A helix that exposes oily and charged side chains on the same face poses a double problem: a binder must cover the hydrocarbon without stranding the charges. The site here was such a helix, in a MerR family transcriptional regulator from Maritalea. The binding effects described below came from structural predictions, and neither structures nor outcomes were measured.

Target sequence: MAPSAGGGYVYTIGDLADFFGITHRALRFYEDKGMLKPRRVGQKRLYSNKDRTKLRLILNGKQIGMTIREIQEFLESYELRDGNDVQMRKALAKIRSQRLLLKQRRESIEMSLQELERVEKIIAGMVEAGTALDE

Starting design, a 77-residue minibinder: SDPTGLTPRQQAGVAELSRLLAEMEEAFRETQRKVAAILTAPEPPTEVQQEQVAFGQGLLDIMQFAMDIARRKLAAA

Structure prediction before any mutation:
């Protein structure tokens, strides 16, 4: 066996912050929320490989628009059940919801652009007609 | 034209401005109805609907300004 003897608690707060490109403040926030559970190993406060995986899931969840509460629920399901399948189902549902929202926004933007084009043409015509009155 | 003392070019301008004002009034009412439908619905507006309300309210302000100018020019003609 070649794995490290560290027992899974090997990352400092700096290691995780540097690896994921986030602040120490963000990491302490997640710890305060119970989402990450470091422990003392000697005089060091260390995070596990499990914490690293959870942090990846937290950041990915934020990327796809999940609230902190939604992410907490996702992590709880992951820990209490056969988490791979439950995690995938929740992620799938969230991605589907975000796709629907983006499609609705796209349609709304397209309608707004058409509306602006209509109003622009009317105003441009009013300027021309108003100029004829001034001549 | 003969009844107004305006040149033919000015008469065409009055006719076109009047037509465009009516078109803008229609667009204004359509936007008002869209915004009102969202705001009076029993369900809270979605995020997209909130964006639509903000856009519509801004557009209504612009349309009102344009209509006011057109009305003043027609009244002065």

Every residue numbered above 100 here belongs to the target, and every lower number to the binder. Two binder helices lay along the site. In the middle, Leu17, Leu20, Met24, Leu59 and Met63 covered a hydrophobic patch that included Val119, Ile122, Ile123 and Met126. Salt bridges reached Arg105 and Arg118 on one side of the patch, and Asp134 and Glu135 on the other. Each candidate was made from the running best, initially the starting design, and compared with it.

The first candidate combined Gly13 to Tyr, Ala66 to Thr and Ala70 to Met, and was predicted to impair binding. It could not be placed reliably on the target. Gly13 had grazed Ala129, Ala132 and Leu133, while Ala66 had rested on Ile123 and Ala70 on Met126. Enlarging three small residues so near the target may have crowded the interface.

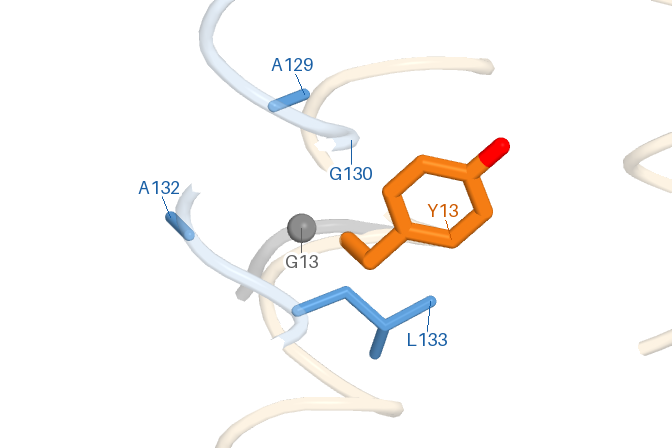
Gly13 to Tyr beside Ala129, Ala132 and Leu133, with the old residue gray, the new one orange and the target's residues blue. Here and below, any dashes link polar atoms that lie close in one sampled model; the description keeps to bonds found in a majority of the models.

Leu21 to Phe with Glu26 to Leu left predicted binding about the same. Before and after, position 21 only brushed Met126 and position 26 only brushed Arg118. The added hydrophobic surface apparently lay too far out to be buried. Neither mutation was kept.

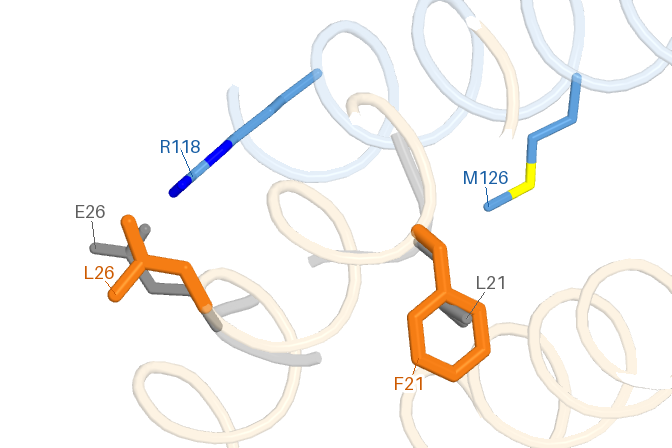
Leu21 to Phe and Glu26 to Leu, with target Arg118 and Met126.

With Leu20 to Tyr and Glu47 to Asp, the modelled interface was neither better nor worse, and the starting design stayed. Tyrosine covered Ile122, Gly125 and Met126 as leucine had, perhaps because a target glycine leaves room for a ring. The shorter aspartate lost the salt bridge to Arg105, and contacts made by Gln10, Glu16 and Ala70 loosened, at no evident net cost.

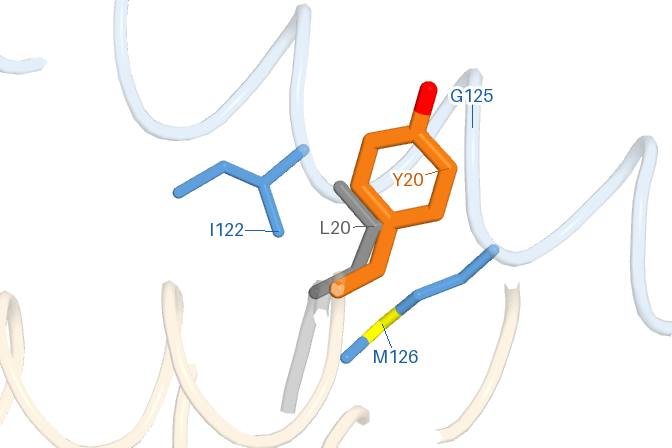
Leu20 to Tyr against target Ile122, Gly125 and Met126.

Glu47 to Arg and Val48 to Ile made little difference to predicted binding and were not retained. Arg47 found no lasting partner, whereas Ile48 added Leu101 to valine's contacts with Gln104 and Arg105. The bridge from position 47 again looked dispensable, possibly because Glu51 also paired with Arg105.

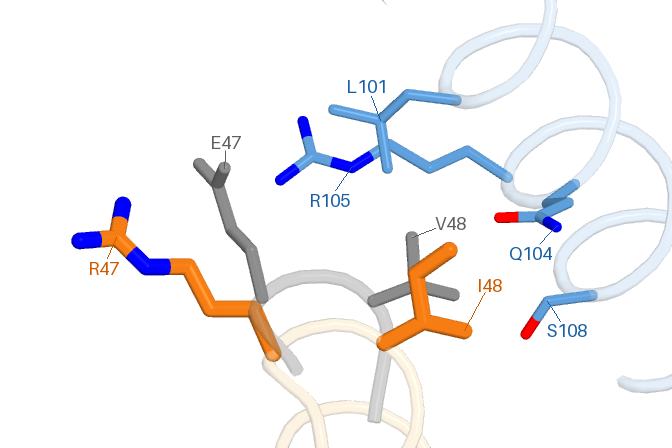
Val48 to Ile and Glu47 to Arg near target Leu101, Gln104, Arg105 and Ser108.

A candidate carrying Arg9 to Lys, Met24 to Phe and Glu47 to Tyr was less likely to bind, by the model. Lys9 touched Ala132 instead of pairing with Glu135, and Tyr47 leaned on Arg105 without the former charge attraction. Phe24 kept methionine's hydrophobic partners, but Val48 slipped from Gln104 and Gln52 fitted less closely against Ser108. The cost could not be assigned to one mutation.

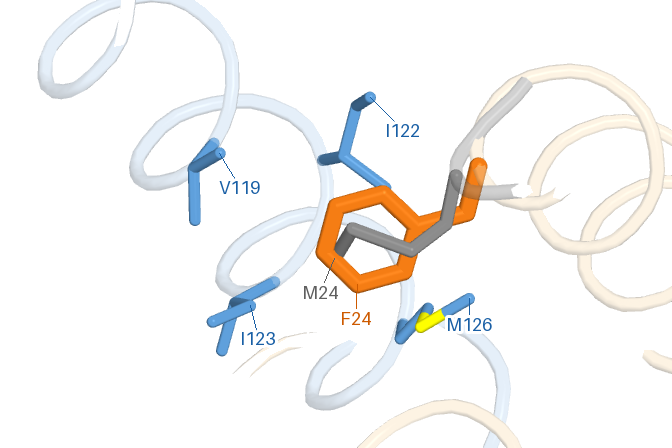
Met24 to Phe among target Val119, Ile122, Ile123 and Met126.

Arg9 to Lys, Glu16 to Tyr and Leu59 to Arg were together predicted to weaken binding. This time Lys9 held the bridge to Glu135, and Tyr16 reached Gly125 as well as Ala129. Arg59, however, left Val119 and lay against Glu115 and Leu116, while Phe55 lost Leu116. A charge at the edge of the hydrophobic patch was a plausible cause.

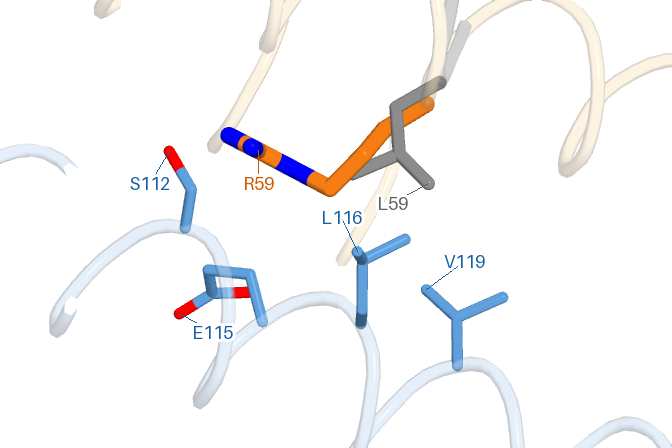
Leu59 to Arg near target Glu115, Leu116 and Val119.

When Glu16 to Asp, Leu20 to Val and Glu23 to Arg were combined, the modelled interface deteriorated. Arg23 still lay on Ile122, but Asp16 scarcely reached Ala129, Val20 lost Ile122, and Ala66 came away from Ile123. The shorter side chains probably left the hydrophobic surface less well covered.

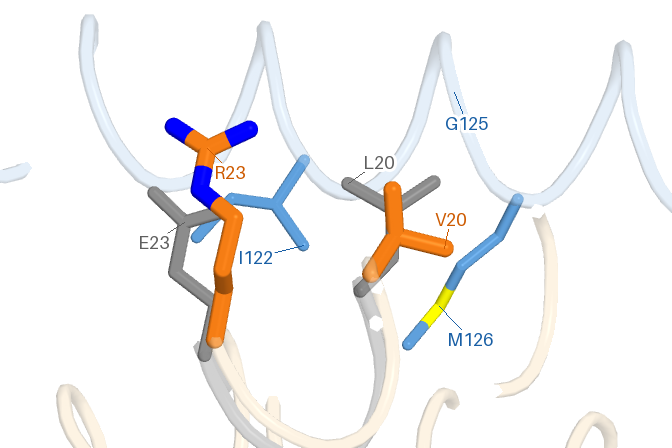
Leu20 to Val and Glu23 to Arg, with target Ile122, Gly125 and Met126.

Gly13 to Ala with Gln52 to Arg was predicted to improve binding. Alanine's methyl group settled against Ala129, Ala132 and Leu133, where the far larger tyrosine had been part of an unplaceable design. Gln52 had engaged only Ser108. Arginine lay along Ser108 and Met111, hydrogen-bonded to the Ser108 backbone and to Ser112, and formed a salt bridge with Glu115. Its long stem and charged, hydrogen-donating tip seemed well matched to this mixed surface. Both mutations entered the running best.

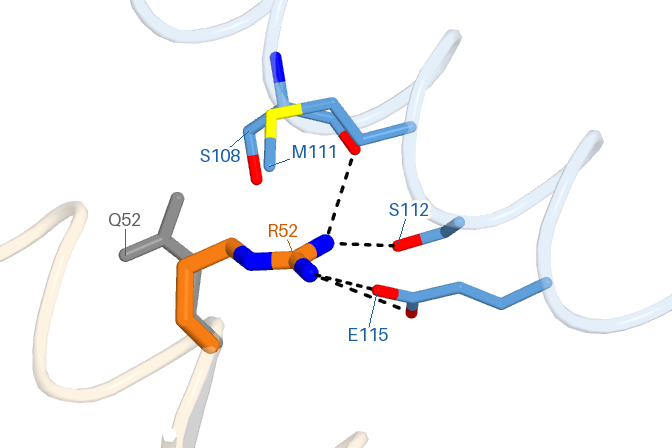
Gln52 to Arg, with target Ser108, Met111, Ser112 and Glu115.

Val48 to Glu with Met63 to Lys made the design far less likely to bind, by the model. No dependable complex emerged. Val48 had rested against Gln104 and Arg105, and Met63 against Val119. Burying a lysine on the hydrophobic patch would be costly, although the glutamate could also have contributed.

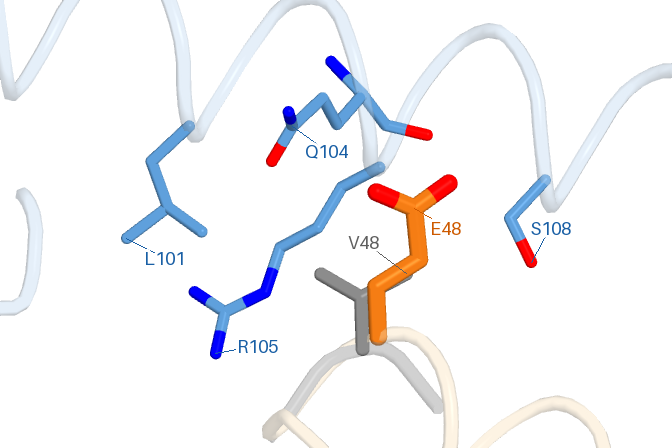
Val48 to Glu, overlaid on the earlier design's pose, near target Gln104 and Arg105.

Leu17 to Glu, Leu20 to Ala and Glu51 to Lys were predicted to impair binding severely. The binder's position became uncertain. These mutations removed the leucines covering Met126 and its neighbours, and put a positive charge where Glu51 had paired with Arg105. Lost burial and charge repulsion were both plausible explanations.

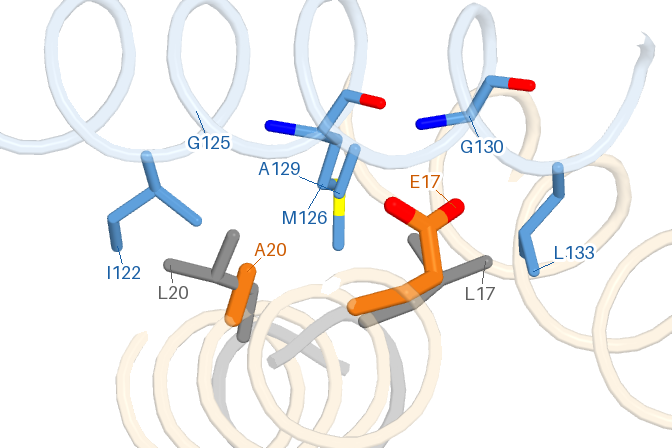
Leu17 to Glu and Leu20 to Ala, with target Ile122, Met126 and Ala129.

For Arg9 to Lys with Arg52 to Asn, the prediction was weaker binding. Lys9 preserved the bridge to Glu135. Asn52 hydrogen-bonded to Ser108 but no longer reached Met111, Ser112 or Glu115, which made the short, neutral side chain the likelier cause.

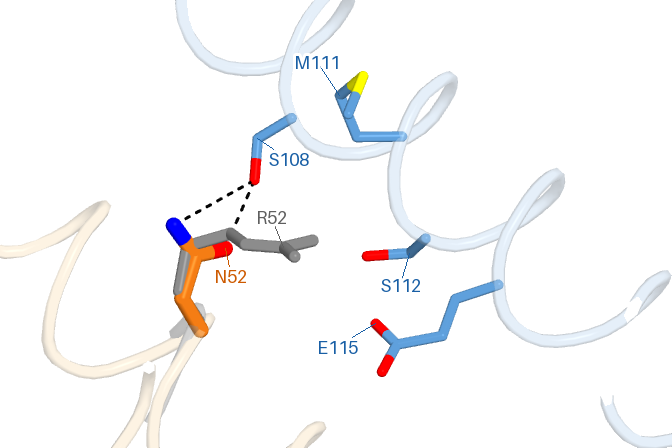
Arg52 to Asn, with target Ser108, Met111, Ser112 and Glu115.

After Glu51 to Phe and Leu59 to Lys, the modelled interface deteriorated. Phe51 exchanged the Arg105 salt bridge for contact with Ser108. Lys59 stayed on Val119 and gained a bridge to Glu115, but Arg52 loosened its hold on Ser108 and Met24 lost Val119. A new ion pair need not repay the disturbance around it.

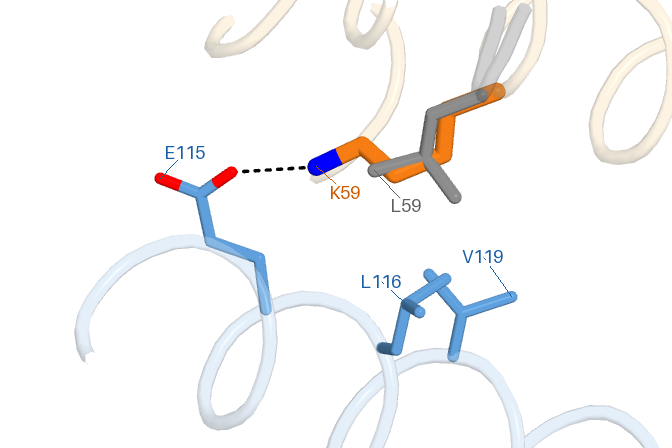
Leu59 to Lys beside target Glu115, Leu116 and Val119.

Glu30 to Leu with Lys73 to Val was predicted to weaken binding sharply. The model found no trustworthy arrangement of the two chains. Glu30 had paired with Arg118, and Lys73 had lain over Gly130 and paired with Asp134. Hydrophobic replacements could form neither bridge, suggesting that at least one of these flanking charges mattered.

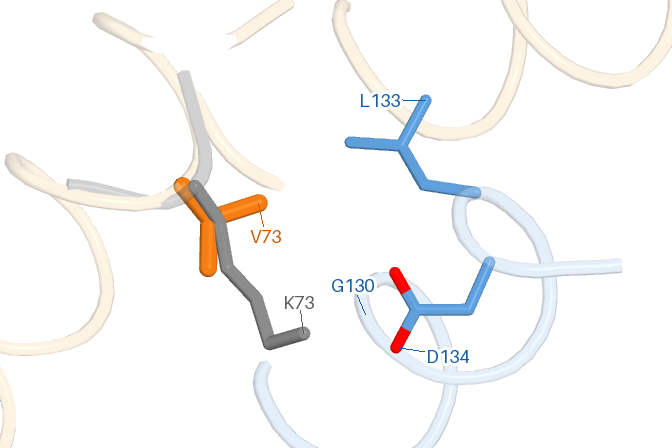
Lys73 to Val, overlaid on the earlier design's pose, near target Gly130, Leu133 and Asp134.

Met24 to Leu and Gly56 to Tyr gave a design that was more likely to bind, by the model. Leu24 contacted Ile122 and Met126, where methionine had contacted Val119, Ile122 and Ile123. Gly56 had made no lasting contact, but tyrosine lay against Glu115 and hydrogen-bonded to it, plausibly filling unused space. Leu21 also closed on Met126 and Arg52 bonded further to Ser108, although Val48 left Arg105 and Ala70 left Met126. The pair was carried forward.

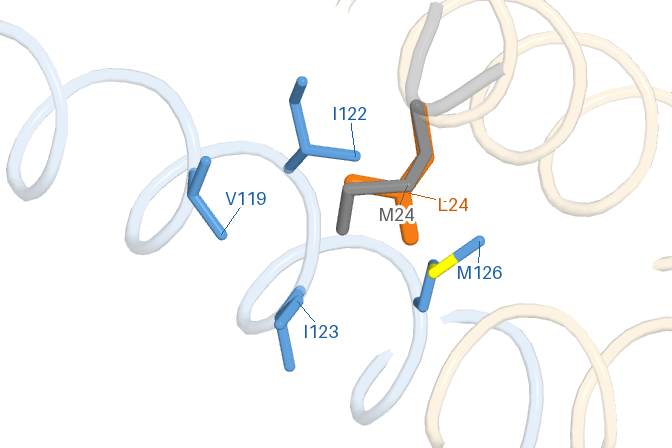
Met24 to Leu among target Val119, Ile122, Ile123 and Met126.

Leu6 to Ser with Arg52 to Gln was predicted to impair binding greatly. Position 6, in a loop, had no stable target contact in either form. Gln52 retained only Ser108, Tyr56 lost its hydrogen bond to Glu115, and Gln10 came away from Leu133. This pointed to Arg52 as a support for the surrounding polar network, though an indirect effect of Ser6 remained possible.

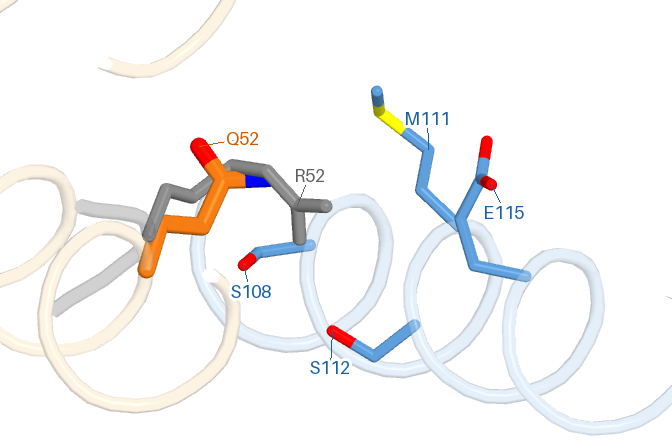
Arg52 to Gln, with target Ser108, Met111, Ser112 and Glu115.

With Ala13 to Phe, Arg52 to Asp and Phe55 to His, the design was much less likely to bind, by the model. Its placement was unreliable, so explanations rested on the old contacts. Phe13 brought bulk to a snug spot, as tyrosine had. Asp52 put a negative charge where arginine had paired with Glu115, and His55 offered a more polar ring where phenylalanine had covered Ser112, Glu115 and Leu116.

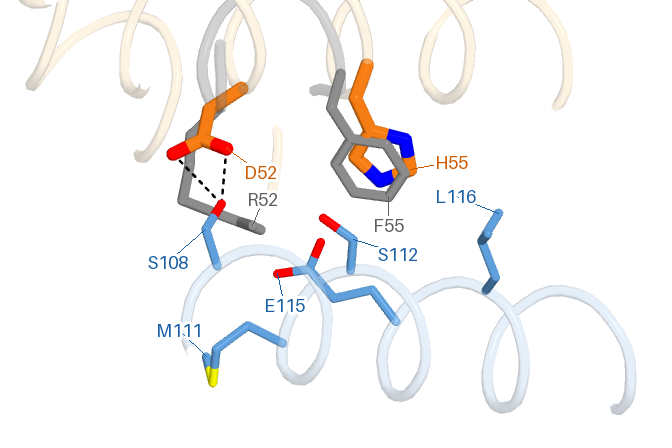
Arg52 to Asp and Phe55 to His near target Ser108, Ser112, Glu115 and Leu116.

Gln10 to Arg, Ala27 to Val and Ile62 to Lys were predicted to strengthen binding. Like glutamine, Arg10 lay against Leu133 and hydrogen-bonded to its backbone. Val27 pressed against Arg118, which alanine had only skimmed, while Lys62 gave up isoleucine's faint contact with Ile123. The closer fit at position 27 may have helped, but the contacts did not fully explain the gain. All three joined the running best.

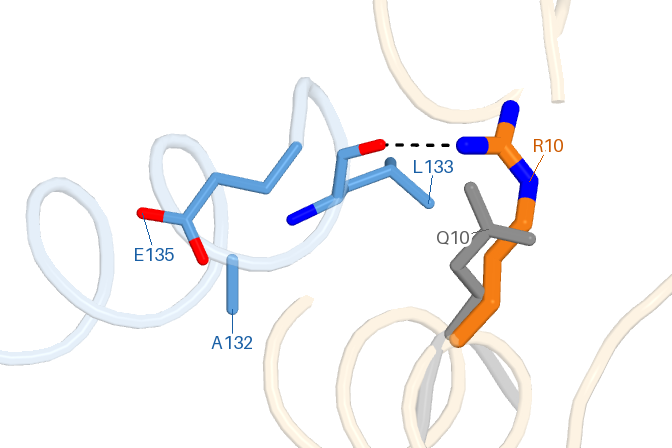
Gln10 to Arg near target Ala132, Leu133 and Glu135.

The combination of Arg10 to Leu, Leu24 to Ile and Arg52 to Met was predicted to weaken binding. Ile24 added Ile123 to its partners, but Leu10 could not hydrogen-bond to the Leu133 backbone. Met52 touched only Ser108, Tyr56 disengaged from Glu115, and Ala13 lost Ala132. Length without a polar tip appeared insufficient at position 52.

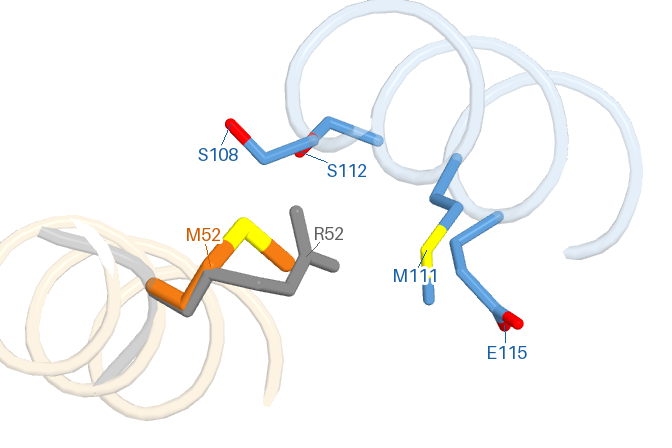
Arg52 to Met, with target Ser108, Met111, Ser112 and Glu115.

On making Val27 to Trp and Glu51 to Tyr, the modelled interface deteriorated. Trp27 spread over Glu115 as well as Arg118, and Tyr51 touched Ser108 and hydrogen-bonded to Ser112. However, the bridges from Glu51 to Arg105 and from Glu30 to Arg118 both disappeared. The new aromatic contacts apparently did not make up for them.

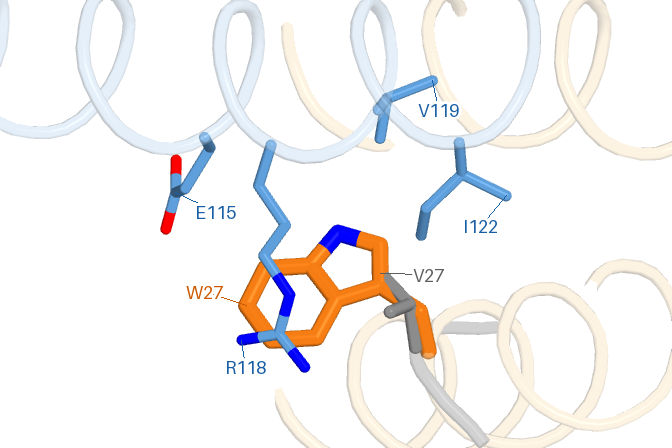
Val27 to Trp near target Glu115, Arg118, Val119 and Ile122.

The overall best therefore carried Gln10 to Arg, Gly13 to Ala, Met24 to Leu, Ala27 to Val, Gln52 to Arg, Gly56 to Tyr and Ile62 to Lys. It was far more likely to bind than the starting design, by the model, and its interface was predicted with confidence.

Final sequence: SDPTGLTPRRQAAVAELSRLLAELEEVFRETQRKVAAILTAPEPPTEVQQERVAFYQGLLDKMQFAMDIARRKLAAA

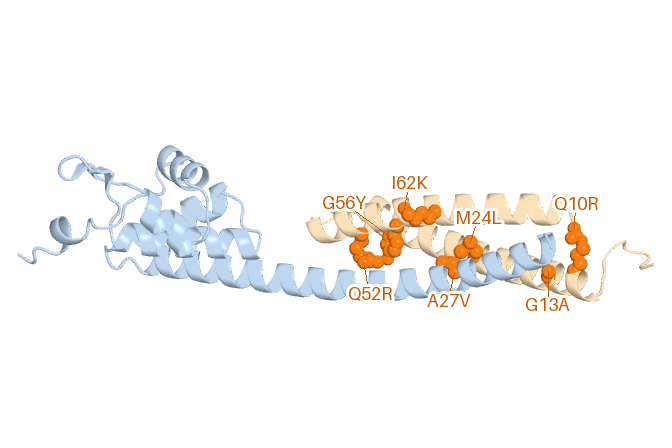
The final complex, with the target pale blue, the binder pale orange and the side chains that differ from the start as orange spheres.

Since mutations were always tested in groups, the preferences of single positions remained inferences. The predictions favored a hydrophobic centre, with Leu17, Leu20 and Leu24 over Ile122 and Met126, and Leu59 and Met63 over Val119. Position 20 accepted tyrosine, and modest side chains suited the close approaches: alanine at 13 and valine at 27.

Around Glu115, the predictions favored arginine at 52, whose every replacement came in a poorer design, together with Phe55 and Tyr56. Lys34 also paired with Glu115 in the final model. Further out, they favored Glu51 facing Arg105, Glu30 facing Arg118, Lys73 facing Asp134 and a hydrogen-bond donor at 10 for the Leu133 backbone, while position 47 was more forgiving. The changes to avoid, on these predictions, were charges at 17, 59 or 63, shorter side chains at 20, large rings at 13 or 27, and trading the salt bridges at 30, 51 or 73 for hydrophobic contact.